Side-chain changes in a minibinder against a nitrogen regulatory IIA protein

The starting design is a helical minibinder of 91 residues, set against the nitrogen regulatory IIA component of a phosphotransferase system (PTS) from Oxalobacteraceae. All structures and binding changes described here are computed predictions, not laboratory observations.

Target sequence: MNTFSQYLLPENIFLDLRAANKLQAFALIAGLLERNCHINRALVYQKLYERENMDSTGLGSGVAIPHAQVAGIKQPIAAFVRLHAPLDFSAPDEQPVSELFVLLLPVRTTRDHLQILAELAGMLCDPQFRTGLGNAGDVSAVLQCLQKQTLAS

Starting design: MSREERFEILFNLLNRMLKFVIVKNKDLVGILQEKARKLAEEFSYDDDELDEETFEALEEIMDELMRELYEESGGDEDFYDFLFGDEEDEQ

Here is the predicted structure of the unmutated complex.
Amino acid sequence: MNTFSQYLLPENIFLDLRAANKLQAFALIAGLLERNCHINRALVYQKLYERENMDSTGLGSGVAIPHAQVAGIKQPIAAFVRLHAPLDFSAPDEQPVSELFVLLLPVRTTRDHLQILAELAGMLCDPQFRTGLGNAGDVSAVLQCLQKQTLAS
Amino acid sequence: MSREERFEILFNLLNRMLKFVIVKNKDLVGILQEKARKLAEEFSYDDDELDEETFEALEEIMDELMRELYEESGGDEDFYDFLFGDEEDEQ
Repeated sequence: MNTFSQYLLPENIFLDLRAANKLQAFALIAGLLERNCHINRALVYQKLYERENMDSTGLGSGVAIPHAQVAGIKQPIAAFVRLHAPLDFSAPDEQPVSELFVLLLPVRTTRDHLQILAELAGMLCDPQFRTGLGNAGDVSAVLQCLQKQTLAS
Repeated sequence: MSREERFEILFNLLNRMLKFVIVKNKDLVGILQEKARKLAEEFSYDDDELDEETFEALEEIMDELMRELYEESGGDEDFYDFLFGDEEDEQ
């Protein structure tokens, strides 16, 4: 089981998020995470906004990894989001984004931070994973798809 | 420069290397995976406080990753602009 999935609760899998733009998506996600994980939504939104404004987390191929360091959390918090309609994240391939791998990290996270991002990169470059995730239609199917991926040693 | 700022700079560079691999040359993903594996061997657990030795080790790992990506890309002429380009927030 990969490190991202270790921090991903089923209630943080959102499969039909309706947002008009990237910043509204961040506001909605921050509110959902406040409800589910008891963290301050204004802080979450602020840190996601600040990190995204430095350099977009739209990676390409319809995926973004919005992520930020958030003071006051003790372990990473992960969320998976499938957008109702794709949104512009200024990705380098100019494709809009339909899936978000959201990651909030404590400011002291080192190994997990690097490991999660490297694992996600490997997963995103795997066409079988991409197809399987795109075909996963409910929370259980998405979670199983994510949990089957491991970093090759 | 604070620990948080140094950490942010390193992981922003990683984000740009991810973009390069995903968009420009997916054949390079093995280099990312191998470097993550080496990192897990050197850092067996997260540290509550990052000391200077740890930051220097992270910087060295990032420099190695960047150099290997460049070399295995065949010296892609866009590589360093992709990582360090002055893309303003004019967008």

Helix 1 of the binder supplies most of the interface. Its F7, F11, L14 and L18 lie along the target helix that carries T110, H113, L114, L117 and A121. Binder N15, R16 and K19 make polar contacts around target D55 and S56, while binder I22 and V23 meet the target loops holding L59 and P92. Helix 2 reaches target L114 and C125, and the following loop passes target T110 and R111. Each variant is made from, and compared with, the best design so far, called the template.

1. With I to T at position 22 and L to F at position 58, the binder's predicted hold on the target loosens. In helix 1, I22 rests against target L59 and G60, whereas the smaller, polar threonine keeps only L59. In helix 3, F58 meets target T110 as leucine did. Reduced nonpolar cover of the target loop is a plausible cause, but the two mutations cannot be separated. The starting design remains the template.

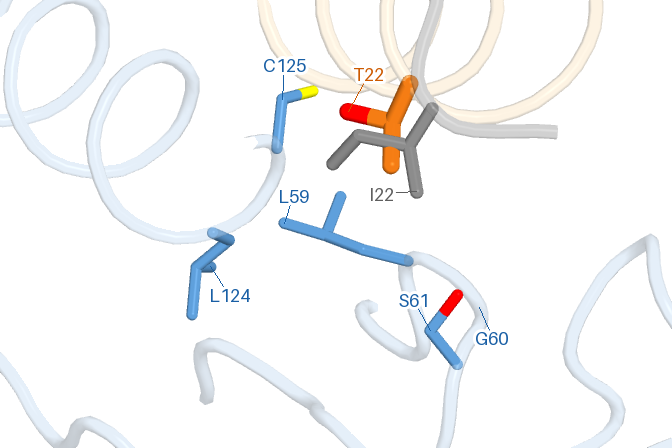
I to T at position 22, with the old side chain in gray, the new one in orange, and target L59, G60, S61, L124 and C125 in blue. The close-ups each come from a single predicted structure, whose polar contacts are dashed; a bond that most other predictions lack is treated as absent in the text.

2. In silico, F to L at position 7 with F to H at position 43 should raise affinity. F7 lies against target Q69, T109, T110 and H113, and the smaller leucine settles against R108 and T110. In the binder loop, F43 only grazes target R111, while H43 makes a backbone hydrogen bond to it. Either the repacking or the new bond could account for the gain. Both mutations enter the template.

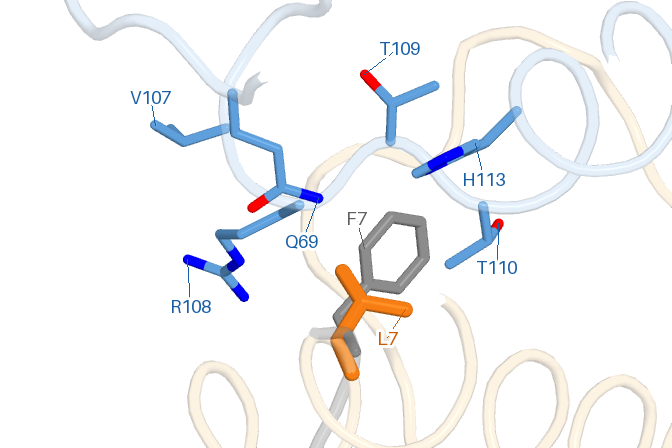
F to L at position 7, near target Q69, R108, T109, T110 and H113.

3. V to R at position 23: computed binding deteriorates sharply versus the template. V23 sits against the target loop at P92 and D93. The arginine variant cannot be placed reliably, so there are no new contacts to read. A salt bridge to D93 might seem available, but the result suggests that a long, charged side chain fits this spot poorly. Valine stays.

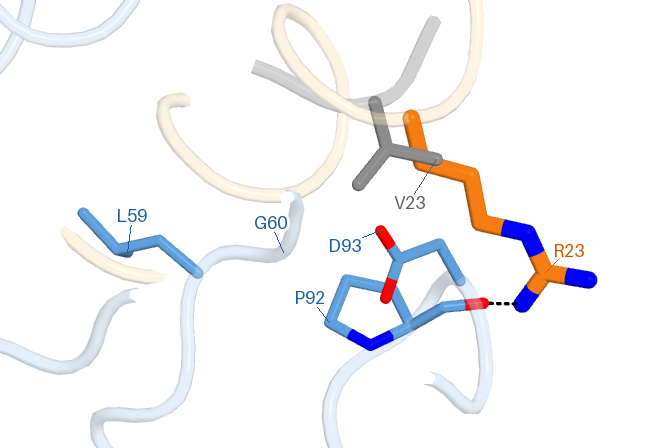
V to R at position 23, near target L59, G60, P92 and D93.

4. The variant with L to I at position 18 and Y to R at position 45 is expected to bind less tightly than the template. Isoleucine keeps leucine's contacts with target L59 and L117 and adds A121. Y45 brushes target R111, but R45 finds no lasting partner, perhaps because like charges repel. Binder V29, A36 and A40 also lose contacts, so a local gain comes with losses along helix 2. Neither mutation is kept.

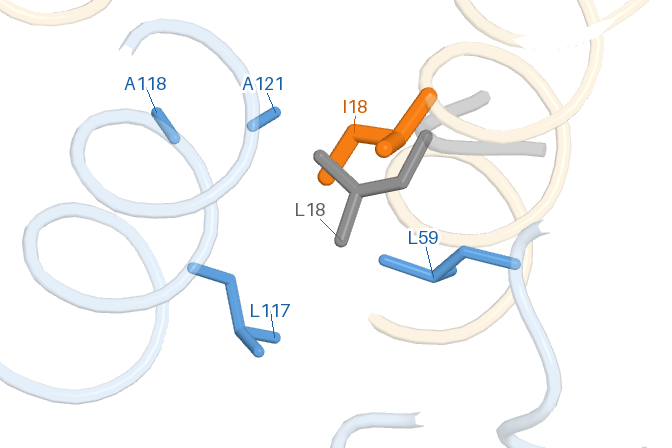
L to I at position 18, among target L59, L117, A118 and A121.

5. The variant with L to D at position 50 and L to M at position 58 is predicted to be affinity-lowering. Loop residue L50 leans on target R108, and aspartate makes no stable contact despite its complementary charge. M58 keeps target T110 and also reaches L114. Elsewhere, binder F11 shifts from target T110 to L117, and binder K26 leaves target C125. Losing the nonpolar contact at position 50 may contribute, and the template is unchanged.

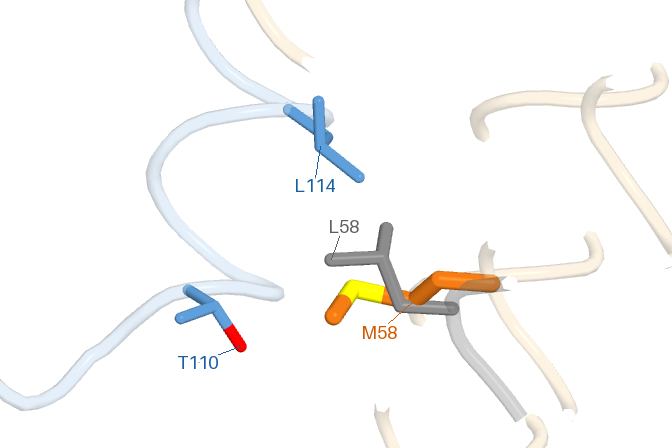
L to M at position 58, beside target T110 and L114.

6. With N to E at position 12 and S to P at position 44, the modelled hold on the target tightens. N12 only skims target R51, M54 and D55. Glutamate lies against M54 and D55, although this brings like charges together. P44 turns serine's faint contact with target R111 into a backbone hydrogen bond, and nearby binder D46 gains one to the backbone of target T110. Proline restricts the backbone and may steady this loop, though its effect is not isolated. Both mutations are carried forward.

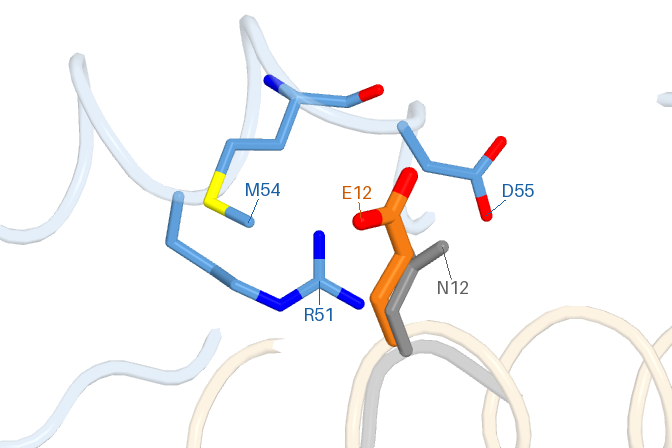
N to E at position 12, beside target R51, M54 and D55.

7. In silico, T to L at position 54 with L to D at position 58 should lower affinity greatly. Both sit in helix 3. Position 54 trades a marginal contact with target T110 for one with R111. D58 gains a salt bridge to target R111 but gives up leucine's packing against T110. A salt bridge need not repay the cost of putting a charge where a nonpolar group sat, which may be the case here. The template stands.

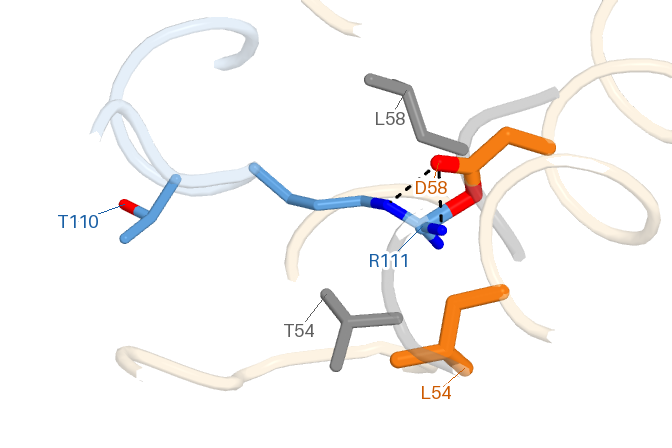
L to D at position 58 and T to L at position 54, beside target T110 and R111.

8. E to D at position 8 and R to H at position 16: predicted binding falls far below the template's. In the template, these helix 1 residues make only glancing contact, E8 with target M54 and R16 with target D55. The variant has no dependable bound structure. Both side chains shorten, and histidine largely removes a positive charge near D55, but such light contacts do not explain so large a loss. Both mutations are dropped.

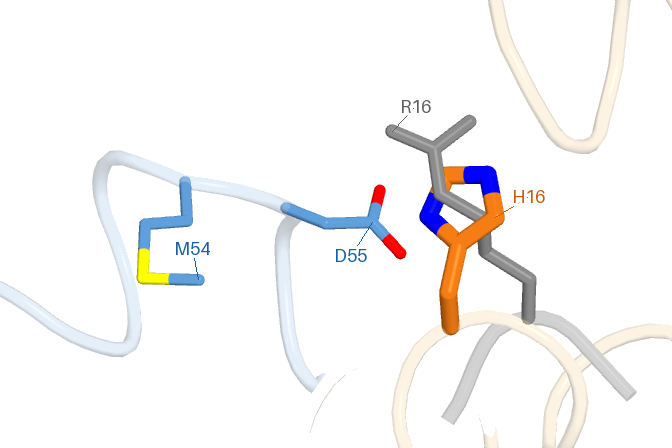
R to H at position 16, beside target M54 and D55.

9. Taken alone, H to M at position 43 is expected to give much tighter binding than the template. H43 by now makes little contact with target R111. Methionine nestles against target T110 and R111 and makes a backbone hydrogen bond to R111. Its flexible, nonpolar chain probably suits the threonine methyl group and the aliphatic stem of the arginine. Farther away, binder L18 moves from target L117 to L59 and A121, and binder K26 gains a hydrogen bond to target S61. This single mutation earns the credit and joins the template.

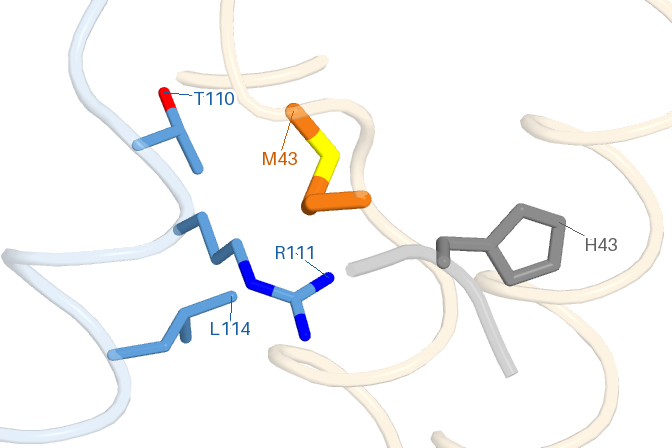
H to M at position 43, with the old binder laid onto the new pose, near target T110, R111 and L114.

10. The variant with D to W at position 48 and F to L at position 82 is computed to be strongly affinity-lowering. Loop residue D48 forms a salt bridge with target R108, which the bulky, neutral tryptophan exchanges for a slight touch on T110. In helix 4, L82 retains phenylalanine's contact with target P92. The lost charge pair is therefore the likelier cause. Neither mutation is retained.

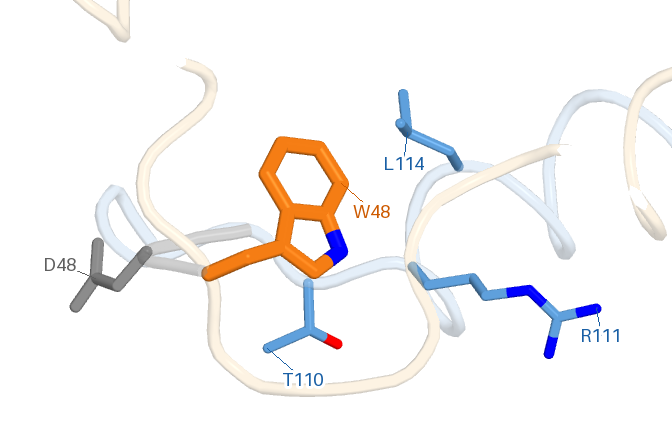
D to W at position 48, with the old binder laid onto the new pose, near target T110, R111 and L114.

11. With L to V at position 18 and V to A at position 23, the predicted hold loosens greatly. V18 keeps target L59 but exchanges A121 for L117, and A23 keeps target P92 but loses D93. Both side chains shrink, probably leaving helix 1 less snugly fitted. Valine, like the isoleucine tried at position 18, is also β-branched and less suited to a helix than leucine. The template is kept.

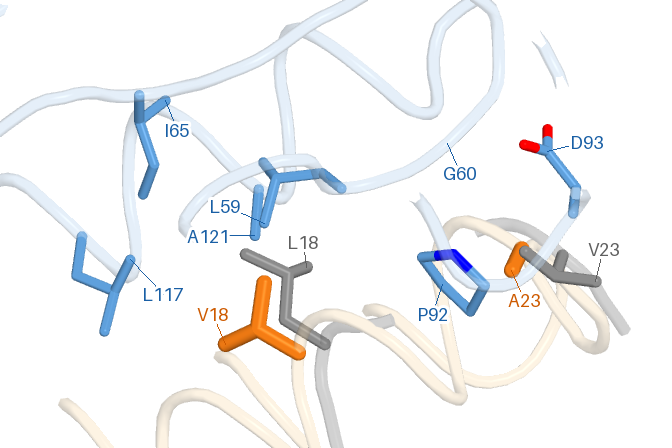
L to V at position 18 and V to A at position 23, among target L59, P92, D93, L117 and A121.

12. In silico, K to N at position 26 with Q to L at position 33 should reduce affinity severely. K26 hydrogen-bonds to target S61 and lies against C125. Q33 hydrogen-bonds to the backbone of target A118 and covers G122. No trustworthy placement emerges for the variant. Asparagine has less reach than lysine and leucine's side chain cannot hydrogen-bond, so helix 2 may lose its polar anchors. The variant is set aside.

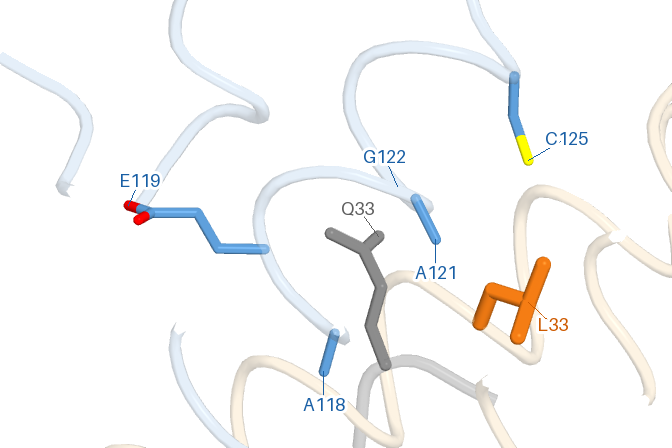
Q to L at position 33, near target A118, E119, A121, G122 and C125.

13. E to D at position 4 and L to Y at position 32: computed binding holds about steady versus the template. Neither acid at position 4 engages the target consistently. L32 hardly reaches target A121, whereas tyrosine rests on both L117 and A121. Meanwhile, binder D47 loses its backbone hydrogen bond with target R108, and binder R3 approaches that same positive residue. Gains and losses may cancel, and the template stays.

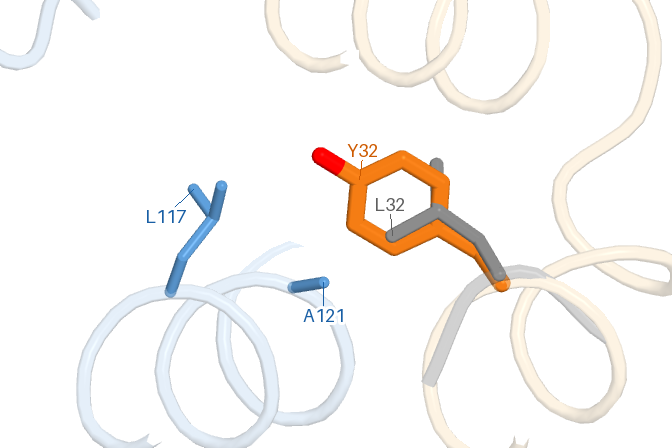
L to Y at position 32, beside target L117 and A121.

14. The variant with N to M at position 15 and K to R at position 26 is expected to bind far less tightly than the template. M15 trades asparagine's hydrogen bond to the backbone of target S56 for nonpolar contact with L59 and L117. R26 keeps the bond to target S61 but loses C125, and binder F11 slips off target T110 and L114. The added hydrophobic contact apparently cannot replace the original fit, so neither mutation is adopted.

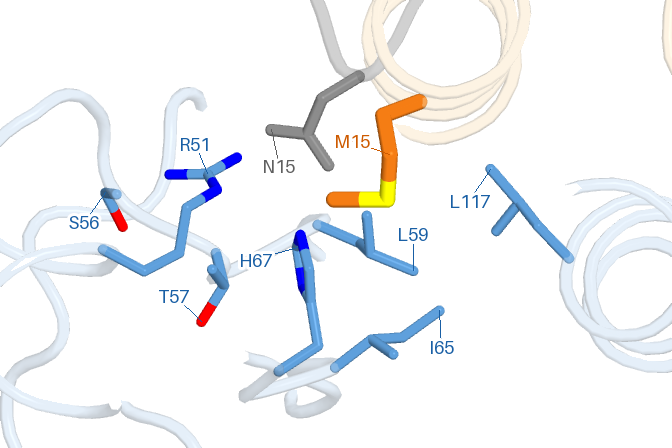
N to M at position 15, near target S56, L59, H67 and L117.

15. The variant with V to S at position 21 and Y to K at position 45 is predicted to be strongly affinity-lowering. In helix 1, serine loses valine's faint contact with target C125. K45 lies against target R111 as tyrosine did, but binder A40 and E41 lose their backbone hydrogen bonds to that arginine. As in variant 4, a positive charge beside R111 may be unfavorable, although serine could also destabilize its helix. The template is unchanged.

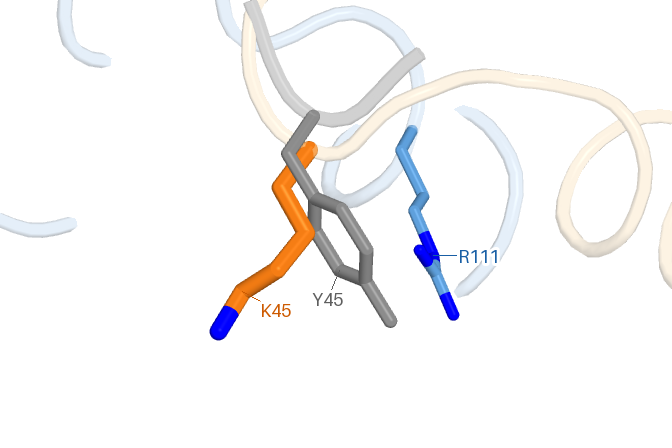
Y to K at position 45, beside target R111.

The best design overall is variant 9, which differs from the start by L7, E12, M43 and P44. It is predicted to bind far better than the starting design, and its interface is modelled with confidence.

Final design: MSREERLEILFELLNRMLKFVIVKNKDLVGILQEKARKLAEEMPYDDDELDEETFEALEEIMDELMRELYEESGGDEDFYDFLFGDEEDEQ

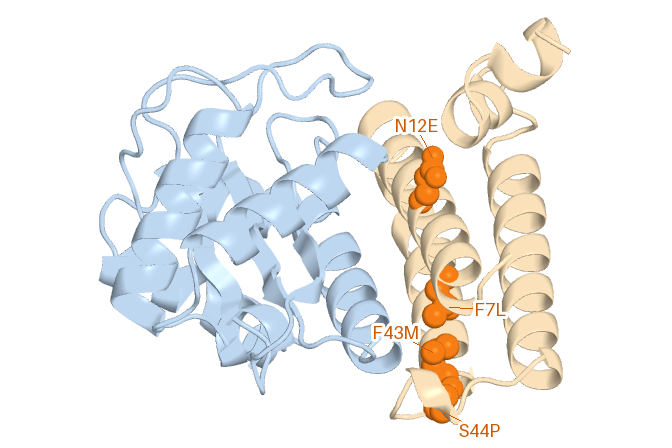
The whole final complex, with the target in pale blue, the binder in pale orange, and side chains that differ from the start as orange spheres.

The predictions favor a binder whose helix 1 offers nonpolar side chains, namely F11, L14, L18, I22 and a compact V23, to the target surface around L114, L117, L59 and P92. Polar anchors flank them: binder N15, R16 and K19 at target D55 and S56, and binder K26 and Q33 at target S61 and A118.

In the binder loop, they favor a flexible, nonpolar methionine at position 43 against target T110 and R111, the only gain traced to a single mutation. Backbone hydrogen bonds to target R111 and acidic binder residues at positions 46 to 48, facing target R108, complete this patch.

The predictions disfavor arginine at binder position 23. With less certainty, because the mutations came in pairs, they also disfavor β-branched residues at binder position 18, positive charge at 45, replacing L58, and removing the polar anchors or D48.